Q: The target is a DUF1330 domain-containing protein from Myxococcota: MSRPRRPHSPLHRSDRRHVGRGGARTMTAYCLWNVRAVHDPAAMADYVAKVPPTVAQFGGEYLVVGGPLEPVEGEWRPDYPVLIRFPSMASARAWYDSPEYGALREQRLRATSGDAVFMDSSGVTEHLAPRPDAPSGRAH
The starting template is an antibody Fv, heavy-chain then light-chain, each chain numbered sequentially: VH: QVQLQESGPGLVAPSQSLSITCTVSGFKLAFQDFNWVRQPPGKGLEWLGMIRMLGKEYYNSALKSRLSISKDNSKSQVFLKMNSLHTDDTARYYCAREVVYVIDYWGQGTTVTVSS VL: DIVLTQSPASLSASVGETVTITCRASGNTHRRVAWYQQKQGKSPQLLVYYNRYLADGVPSRFSGSGSGTQYSLKINSLQPDDFGSYYCQHADLSRTFGGGTKLEIK

The two are predicted to dock like this:
């Protein structure tokens, strides 16, 4: 639903607000899990077999599924990372909350310990706008 | 019901190649990780390698130059090939399913004897 | 690559005893250690995974423990059906097995 202005003018803002938000065109979502432990291997195997079609249905693409990690710095040591890319945060949320995934989500939560975070590119556009005093991100 | 069944040649001559097929049922092959493990008579278990759900292969570094693992998701089959056989390669060969570092199902194994 | 040193290589014990099998790793396994039982002429079967969780159907008299480079499988109140070989295994880029422990019931 579009919005707003003063007095309650409909709905158009500058064209830039729709484009400048990085919305439908640039807001790729990255969904990262770390599976720290599996308490019920049979239930997890069933989950792993059934979940990929649901991811694909919502435009998701697996980028990382476990495997080797090379620690470069710091103390963080993920156990089994999973990274999925979706076309947008909206599509990632639609998948996560969908009937197609919902029972599988609950099955995974019962069968495993771990963490998950979803992130997208919306903040990058704002942060990477050129500034007079900002050399490369490294020069700080 | 989850089942893994290995099928191999039985007897193979030295210097030849070994091919073993693991046929799976009760789950979709495309979404699971698979290991190959062997056991020489009277000896312990030796990991040979694995193929991940998305096709990435890992091998025992001591044997890597002689091993090849592949799969055919449409036939529900995982394959092991080992080249340049020695009599020391005589063993029972197993395929085994893995989910997130847990090997939960093993096939019955197939015995391969490498002999003149 | 991480090497697993399993001890003892062989063990005889009576029914009702408690036995402990140890597995030492050459580097930190991050508790990704599993234990398998193999009865004569049969395939290995998972007993313990992630160092402490029991596979389905495994009696609670089996337990895993340890951290870092030192791990143990404990079998309380040994039963006749427990004889066979036991293997530890860790998971990283590879799936390394220990050399095994043959458990014989007196």
């Amino acid at each position: 639903m579009s919005r707003p202005r003063r007095p309650h003018s409909p709905l158009h803002r500058s064209d830039r607000r729709h484009v400048g938000r990085g919305g439908a065109r640039t807001m790729t979502a990255y969904c990262l899990w770390n599976v720290r432990a599996v308490h019920d291997p049979a239930a997890m195997a069933d989950y792993v077999a059934k979940v990929p079609p649901t991811v694909a249905q919502f435009g998701g693409e697996y980028l990382v599924v476990g495997g080797p990690l090379e620690p470069v710095e710091g103390e963080w040591r993920p156990d089994y990372p999973v990274l999925i890319r979706f076309p947008s945060m909206a599509s990632a949320r639609a998948w996560y909350d969908s009937p197609e995934y919902g029972a599988l989500r609950e099955q995974r939560l019962r069968a495993t310990s771990g963490d998950a975070v979803f992130m997208d590119s919306s903040g990058v556009t704002e942060h990477l706008a050129p500034r007079p005093d900002a050399p490369s991100g490294r020069a700080h | 019901q989850v089942q893994l069944q290995e099928s191999g040649p039985g007897l193979v001559a030295p210097s030849q190649s070994l091919s073993i097929t693991c046929t799976v049922s009760g789950f979709k092959l495309a979404f699971q990780d698979f290991n190959w493990v062997r056991q020489p008579p009277g000896k312990g278990l030796e990991w040979l390698g694995m193929i991940r759900m998305l096709g990435k292969e890992y091998y025992n570094s001591a044997l890597k130059s002689r091993l090849s693992i592949s799969k055919d998701n449409s036939k529900s089959q995982v394959f092991l090939k080992m080249n340049s056989l020695h009599t020391d390669d005589t063993a029972r060969y197993y395929c085994a399913r893995e989910v997130v570092y847990v090997i939960d199902y093993w096939g019955q194994g197939t015995t391969v004897t490498v002999s003149s | 690559d991480i090497v697993l040193t399993q001890s003892p290589a062989s063990l005889s014990a009576s029914v009702g005893e408690t036995v402990t099998i140890t597995c030492r790793a050459s580097g930190n396994t991050h508790r990704r250690v599993a234990w398998y039982q193999q009865k004569q002429g049969k395939s290995p079967q998972l007993l313990v995974y992630y160092n402490r969780y029991l596979a389905d159907g495994v009696p609670s008299r089996f337990s895993g423990s340890g951290s870092g480079t030192q791990y143990s499988l404990k079998i309380n109140s040994l039963q006749p059906d427990d004889f066979g070989s036991y293997y530890c295994q860790h998971a990283d880029l590879s799936r390394t097995f220990g050399g095994g422990t043959k458990l014989e019931i007196k």
The structures and binding effects discussed here are all computed, and only experiments could confirm them. The first candidate carries the substitution heavy-chain Met53 to Ser. In CDR-H2, Met53 rests against the target's Val65. True or false: relative to the template, this would favor binding.

A: False; it is predicted to disfavor binding, so Met53 stays. The model doesn't place Ser53 reliably enough to read its contacts. The likely reason is that serine is small and polar, and offers much less greasy surface to Val65 than methionine does.

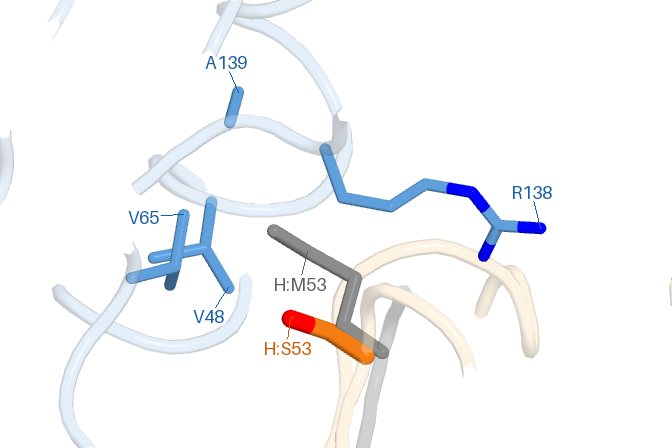
Heavy-chain Met53 to Ser near the target's Val48 and Val65, with the old side chain in gray, the new one in orange and the target's residues in blue. Here and below, any dashes link polar atoms that lie close in one sampled model; the text goes by what most predictions agree on, which may be fewer bonds.

Q: Next, heavy-chain Arg52 to Thr, also in CDR-H2. Arg52 hydrogen-bonds to the backbone of the target's Val65 and to the target's Tyr80. Does binding get worse or better?

A: Worse, most likely, according to the prediction, and the template is unchanged. No dependable position emerges for Thr52. Threonine is shorter and uncharged, so it probably can't replace both of arginine's hydrogen bonds.

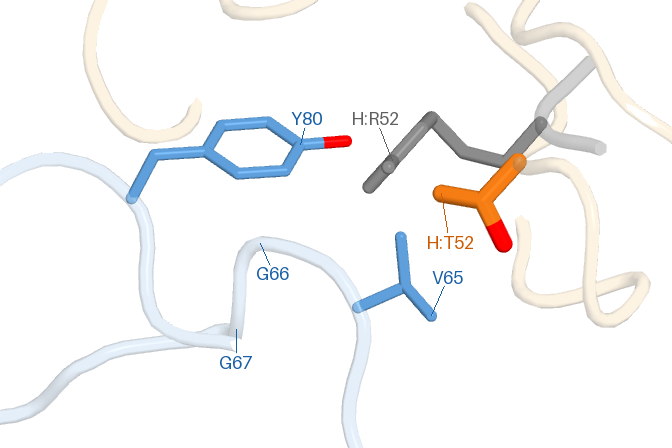
Heavy-chain Arg52 to Thr, with the target's Val65, Gly66, Gly67 and Tyr80.

Q: Now the light chain: Tyr50 to Ile in CDR-L2. Tyr50 lies against the target's Ala37 and Val38. Is binding impaired?

A: Yes, impaired, by the model's estimate, and Tyr50 is kept. The contacts of Ile50 can't be read with confidence. Isoleucine is still hydrophobic, so greasiness alone may not be enough here; the loss of tyrosine's broad aromatic ring is a plausible cause.

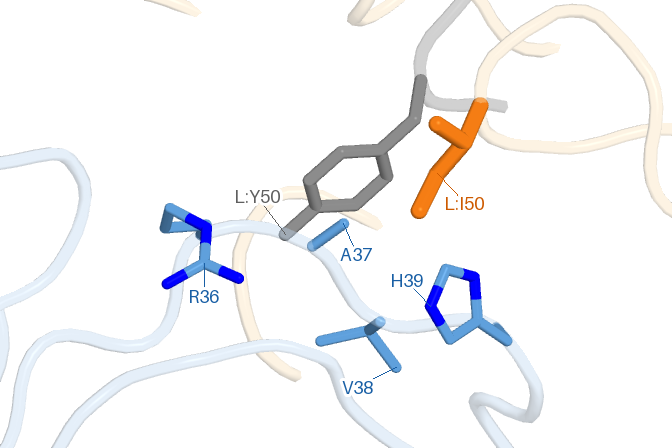
Light-chain Tyr50 to Ile, with the target's Arg36, Ala37, Val38 and His39.

Q: The next candidate has two substitutions: heavy-chain Arg97 to Thr and light-chain Tyr49 to Arg. Arg97, in CDR-H3, only grazes the target's Ala45. Tyr49, a framework residue, hydrogen-bonds to the backbone of the target's His39 and sits against His39 and Pro41. Would you call the result a stronger or weaker binder?

A: Weaker, as predicted, so neither substitution is carried forward. Neither new side chain is placed reliably. Tyr49 had far more contact to lose than Arg97, and arginine lacks its aromatic ring, but the two changes came together and their effects can't be separated.

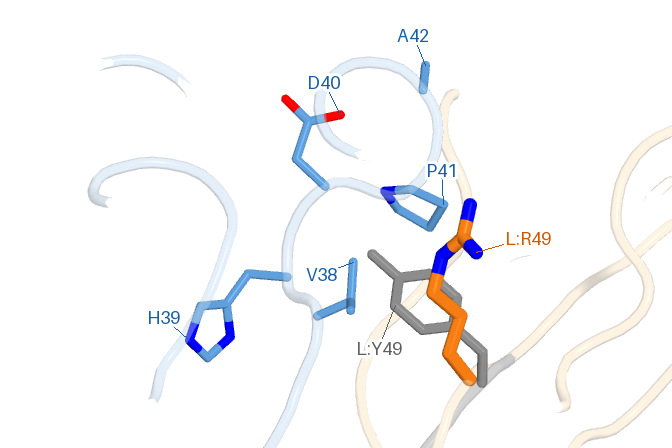
Light-chain Tyr49 to Arg, laid onto the earlier design's pose, with the target's Val38, His39, Asp40 and Pro41.

Q: Take heavy-chain Val100 to Tyr, in CDR-H3. Val100 is surrounded by the target's Val35, Val38, Met44 and Tyr80. Does the substitution favour binding or disfavour it?

A: It disfavours binding in the prediction, and Val100 remains. The model is unsure where Tyr100 goes, so any explanation is tentative. One possibility is that tyrosine's polar hydroxyl suits this mostly greasy pocket poorly.

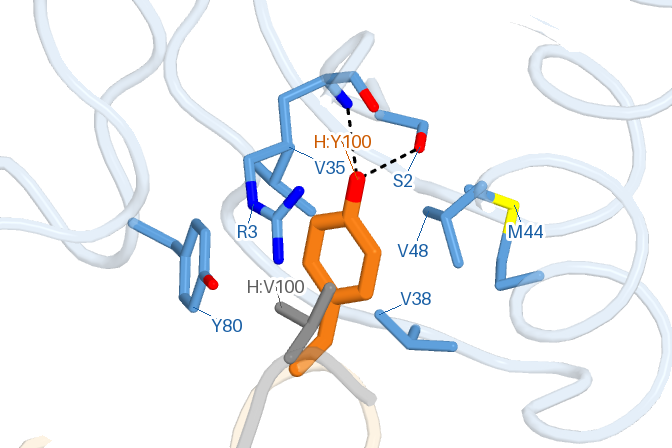
Heavy-chain Val100 to Tyr, with the target's Val35, Val38, Met44, Val48 and Tyr80.

Q: Consider light-chain Tyr53 to Glu, in CDR-L2. Tyr53 hydrogen-bonds to the target's His39 and also packs against it. Is this candidate a poorer binder than the template?

A: No, it is predicted to be a better binder, and Glu53 joins the template. Yet the modelled contacts shrink: Glu53 only brushes His39, and light-chain Tyr49 no longer packs there either. The contacts therefore don't explain the gain.

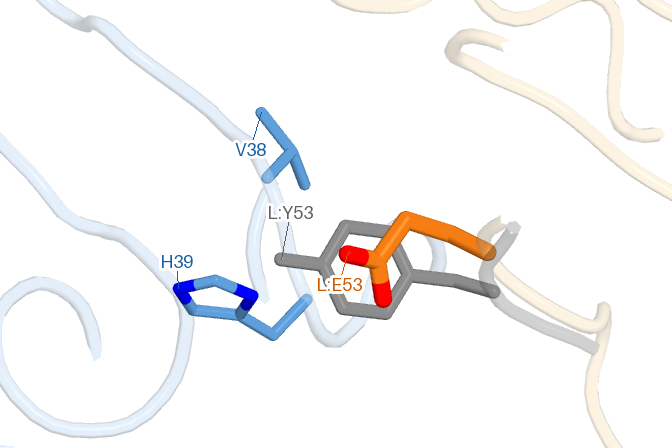
Light-chain Tyr53 to Glu, with the target's Val38 and His39.

Q: With Glu53 in place, try heavy-chain Asp33 to Gly, in CDR-H1. Asp33 has only marginal contact with the target's Tyr80. True or false: this would favor binding.

A: False; binding is predicted to be about the same, and the template keeps Asp33. Gly33 has no lasting contact with the target. Nearby, heavy-chain Arg52 exchanges its hydrogen bond to Tyr80 for one to the backbone of the target's Gly66, and heavy-chain Phe31 loses its contact with the target's Ala49. Asp33 contributed little contact, which may be why its removal costs little.

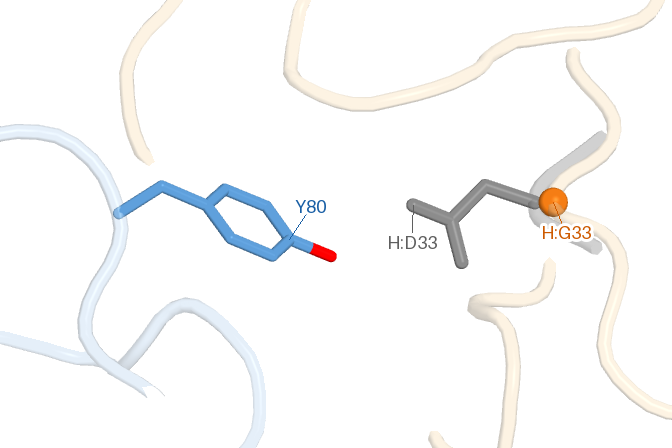
Heavy-chain Asp33 to Gly, with the target's Tyr80.

Q: Another pair: heavy-chain Tyr58 to Phe in CDR-H2 and light-chain Leu93 to Asp in CDR-L3. Both old residues are near the target's Pro68: Tyr58 touches it lightly, while Leu93 packs against it. Does binding get worse or better?

A: Most likely neither, by prediction, so neither substitution is adopted. The contacts trade places: Phe58 now packs against Pro68, while Asp93 scarcely meets it. A greasy contact gained may offset one lost, but the pair can't show what each change does alone.

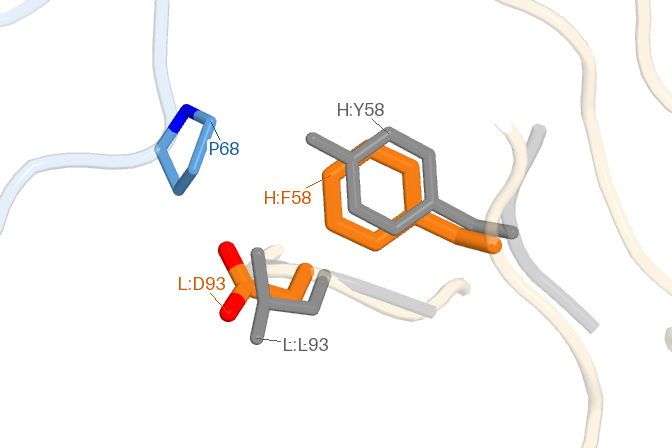
Heavy-chain Tyr58 to Phe and light-chain Leu93 to Asp, with the target's Pro68.

Q: Two substitutions in CDR-H3 come next: heavy-chain Val100 to Phe and Val102 to Ile. Val100 still sits among the target's Val35, Val38, Met44 and Tyr80, and Val102 packs against the target's Pro41. Is binding impaired?

A: Not at all; it is predicted to be enhanced, and both changes enter the template. Phe100 keeps all of Val100's contacts and adds Val48, while Ile102 keeps Pro41 and adds Val38. Light-chain His30 also gains a contact with the target's Arg77, though heavy-chain Tyr101 loses its hydrogen bond to the backbone of Asp79. The larger hydrophobic side chains probably fill the greasy surface better, but the credit belongs to the pair.

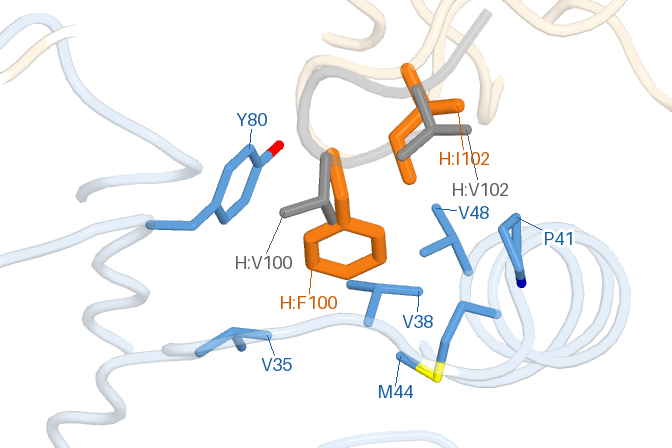
Heavy-chain Val100 to Phe and Val102 to Ile, with the target's Val35, Val38, Pro41, Met44, Val48 and Tyr80.

Q: Return to light-chain Tyr50, which still lies against the target's Ala37 and Val38, and change it to Arg. Is the result a stronger or weaker binder?

A: Weaker, the model predicts, so Tyr50 stays. This happens despite new polar contacts: Arg50 forms a salt bridge with the target's Asp79 and a hydrogen bond to the backbone of Arg36, and still packs on Ala37. Heavy-chain Tyr101 also regains its bond to Asp79's backbone. But the contact with Val38 goes, heavy-chain Phe31 and Met53 both lose Val48, and light-chain His30 loses Arg77. The lost packing seems to outweigh the polar gains.

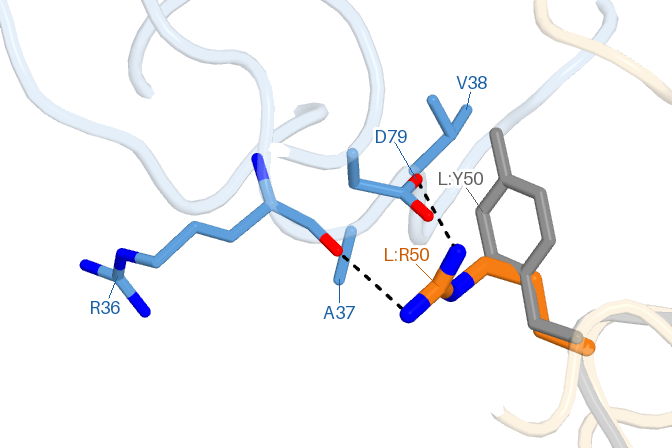
Light-chain Tyr50 to Arg, with the target's Arg36, Ala37, Val38 and Asp79.

Q: What about heavy-chain Gln32 to Ser, in CDR-H1? Gln32 hydrogen-bonds to the backbone of the target's Ala45. Does this favour binding or disfavour it?

A: It is predicted to disfavour binding, and Gln32 is retained. Ser32 holds no stable contact with the target, and heavy-chain Arg52 loses its hydrogen bond to Tyr80 as well. Serine is probably too short to make glutamine's bond.

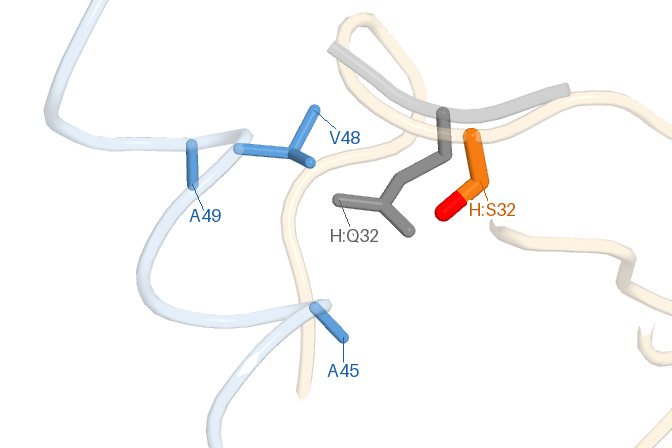
Heavy-chain Gln32 to Ser, with the target's Ala45, Val48 and Ala49.

Q: The next candidate combines heavy-chain Phe100 to Leu with light-chain Leu93 to Tyr. Phe100 touches the target's Val35, Val38, Met44, Val48 and Tyr80; Leu93 packs against the target's Pro68. Is it a poorer binder than the template?

A: No, an equivalent binder by prediction, and the template keeps Phe100 and Leu93. Leu100 gives up Val48 but holds the other four contacts, and Tyr93 still packs on Pro68. Both positions stay largely hydrophobic, which may be why little changes, though the separate effects remain unknown.

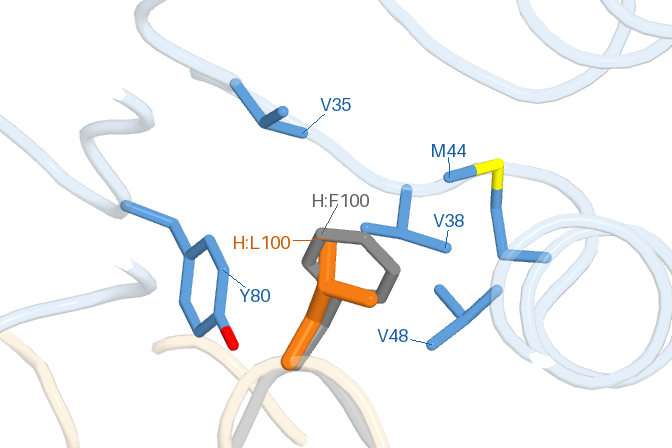
Heavy-chain Phe100 to Leu, with the target's Val35, Val38, Met44, Val48 and Tyr80.

Q: Now heavy-chain Phe31 to Trp, in CDR-H1. Phe31 packs against the target's Val48, Ala49 and Pro52. True or false: this would favor binding.

A: True, according to the prediction, and Trp31 enters the template. It keeps Val48 and Pro52 and gives up Ala49, but reaches the target's Tyr62. Heavy-chain Met53 loses a contact with Val48. Tryptophan's larger aromatic surface is the likely advantage.

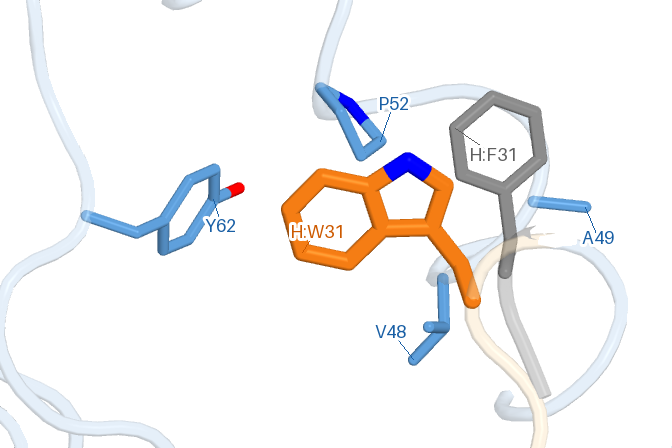
Heavy-chain Phe31 to Trp, with the target's Val48, Ala49, Pro52 and Tyr62.

Q: On the light chain, Arg32 to Asn, in CDR-L1. In the current template Arg32 makes only slight contact with the target's Asp79. Does binding get worse or better?

A: Most likely neither, on the computed ranking, and Arg32 stays. Asn32 makes no steady contact with the target. Since Arg32 was contributing little contact by this stage, little was probably there to lose.

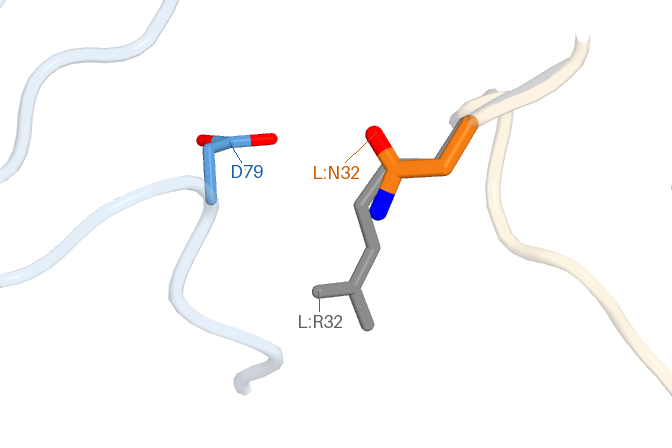
Light-chain Arg32 to Asn, with the target's Asp79.

Q: Consider heavy-chain Trp31 to Lys. Trp31 packs against the target's Val48, Pro52 and Tyr62. Is binding impaired?

A: Yes, and by a large margin in the prediction; Trp31 is kept. Lys31 retains only a faint contact with Val48. A charged side chain with no aromatic ring is probably a poor match for this greasy patch.

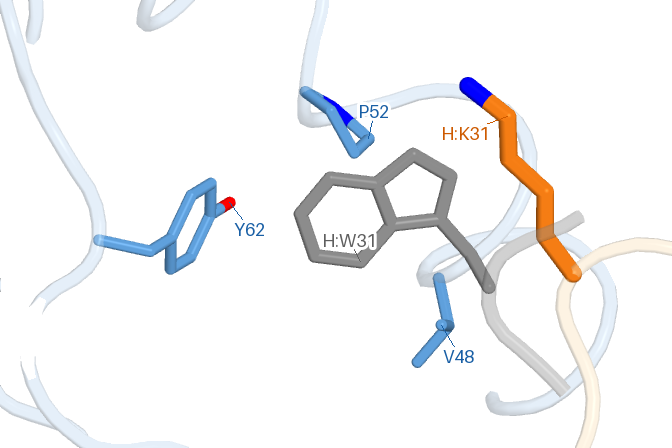
Heavy-chain Trp31 to Lys, with the target's Val48, Pro52 and Tyr62.

Q: Which design is the overall best, and what does it contain?

A: It is the template with four substitutions: light-chain Tyr53 to Glu, and heavy-chain Val100 to Phe, Val102 to Ile and Phe31 to Trp. It is predicted to bind far better than the starting design, with moderate confidence in its modelled interface. Its sequence is: VH: QVQLQESGPGLVAPSQSLSITCTVSGFKLAWQDFNWVRQPPGKGLEWLGMIRMLGKEYYNSALKSRLSISKDNSKSQVFLKMNSLHTDDTARYYCAREVFYIIDYWGQGTTVTVSS VL: DIVLTQSPASLSASVGETVTITCRASGNTHRRVAWYQQKQGKSPQLLVYYNRELADGVPSRFSGSGSGTQYSLKINSLQPDDFGSYYCQHADLSRTFGGGTKLEIK

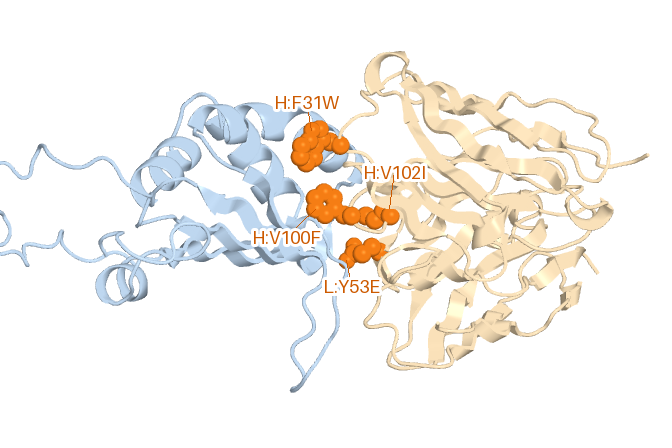
The whole final complex, with the target in pale blue, the binder in pale orange and the side chains that differ from the start as orange spheres.

Q: So what does this target want from a binder?

A: The predictions favor a greasy heavy-chain core with a few well-placed polar anchors. Position 31 wants a large aromatic: Trp ranks above Phe, and Lys is far worse. Position 100 favors a bulky, nonpolar side chain. Phe improved on Val, though alongside Ile102, while Tyr did worse than Val. Leu100 held level, but only together with light-chain Tyr93.

Around that core, heavy-chain Gln32 and Arg52 supply hydrogen bonds that the shorter Ser and Thr did not replace, and Met53 should stay hydrophobic rather than become Ser. On the light chain, Tyr50 is worth keeping, since neither Ile nor Arg matched it. Glu is preferred to Tyr at position 53, for reasons the contacts don't reveal. Arg at position 49 is a doubtful choice, having been tried only together with heavy-chain Thr97.

Heavy-chain position 33 and light-chain position 32 look tolerant of the one change tried at each. Above all, avoid putting charge into the greasy patch around Val48, Pro52 and Tyr62, and don't assume that a new salt bridge will repay lost packing: light-chain Arg50 gained one and was still predicted to bind worse.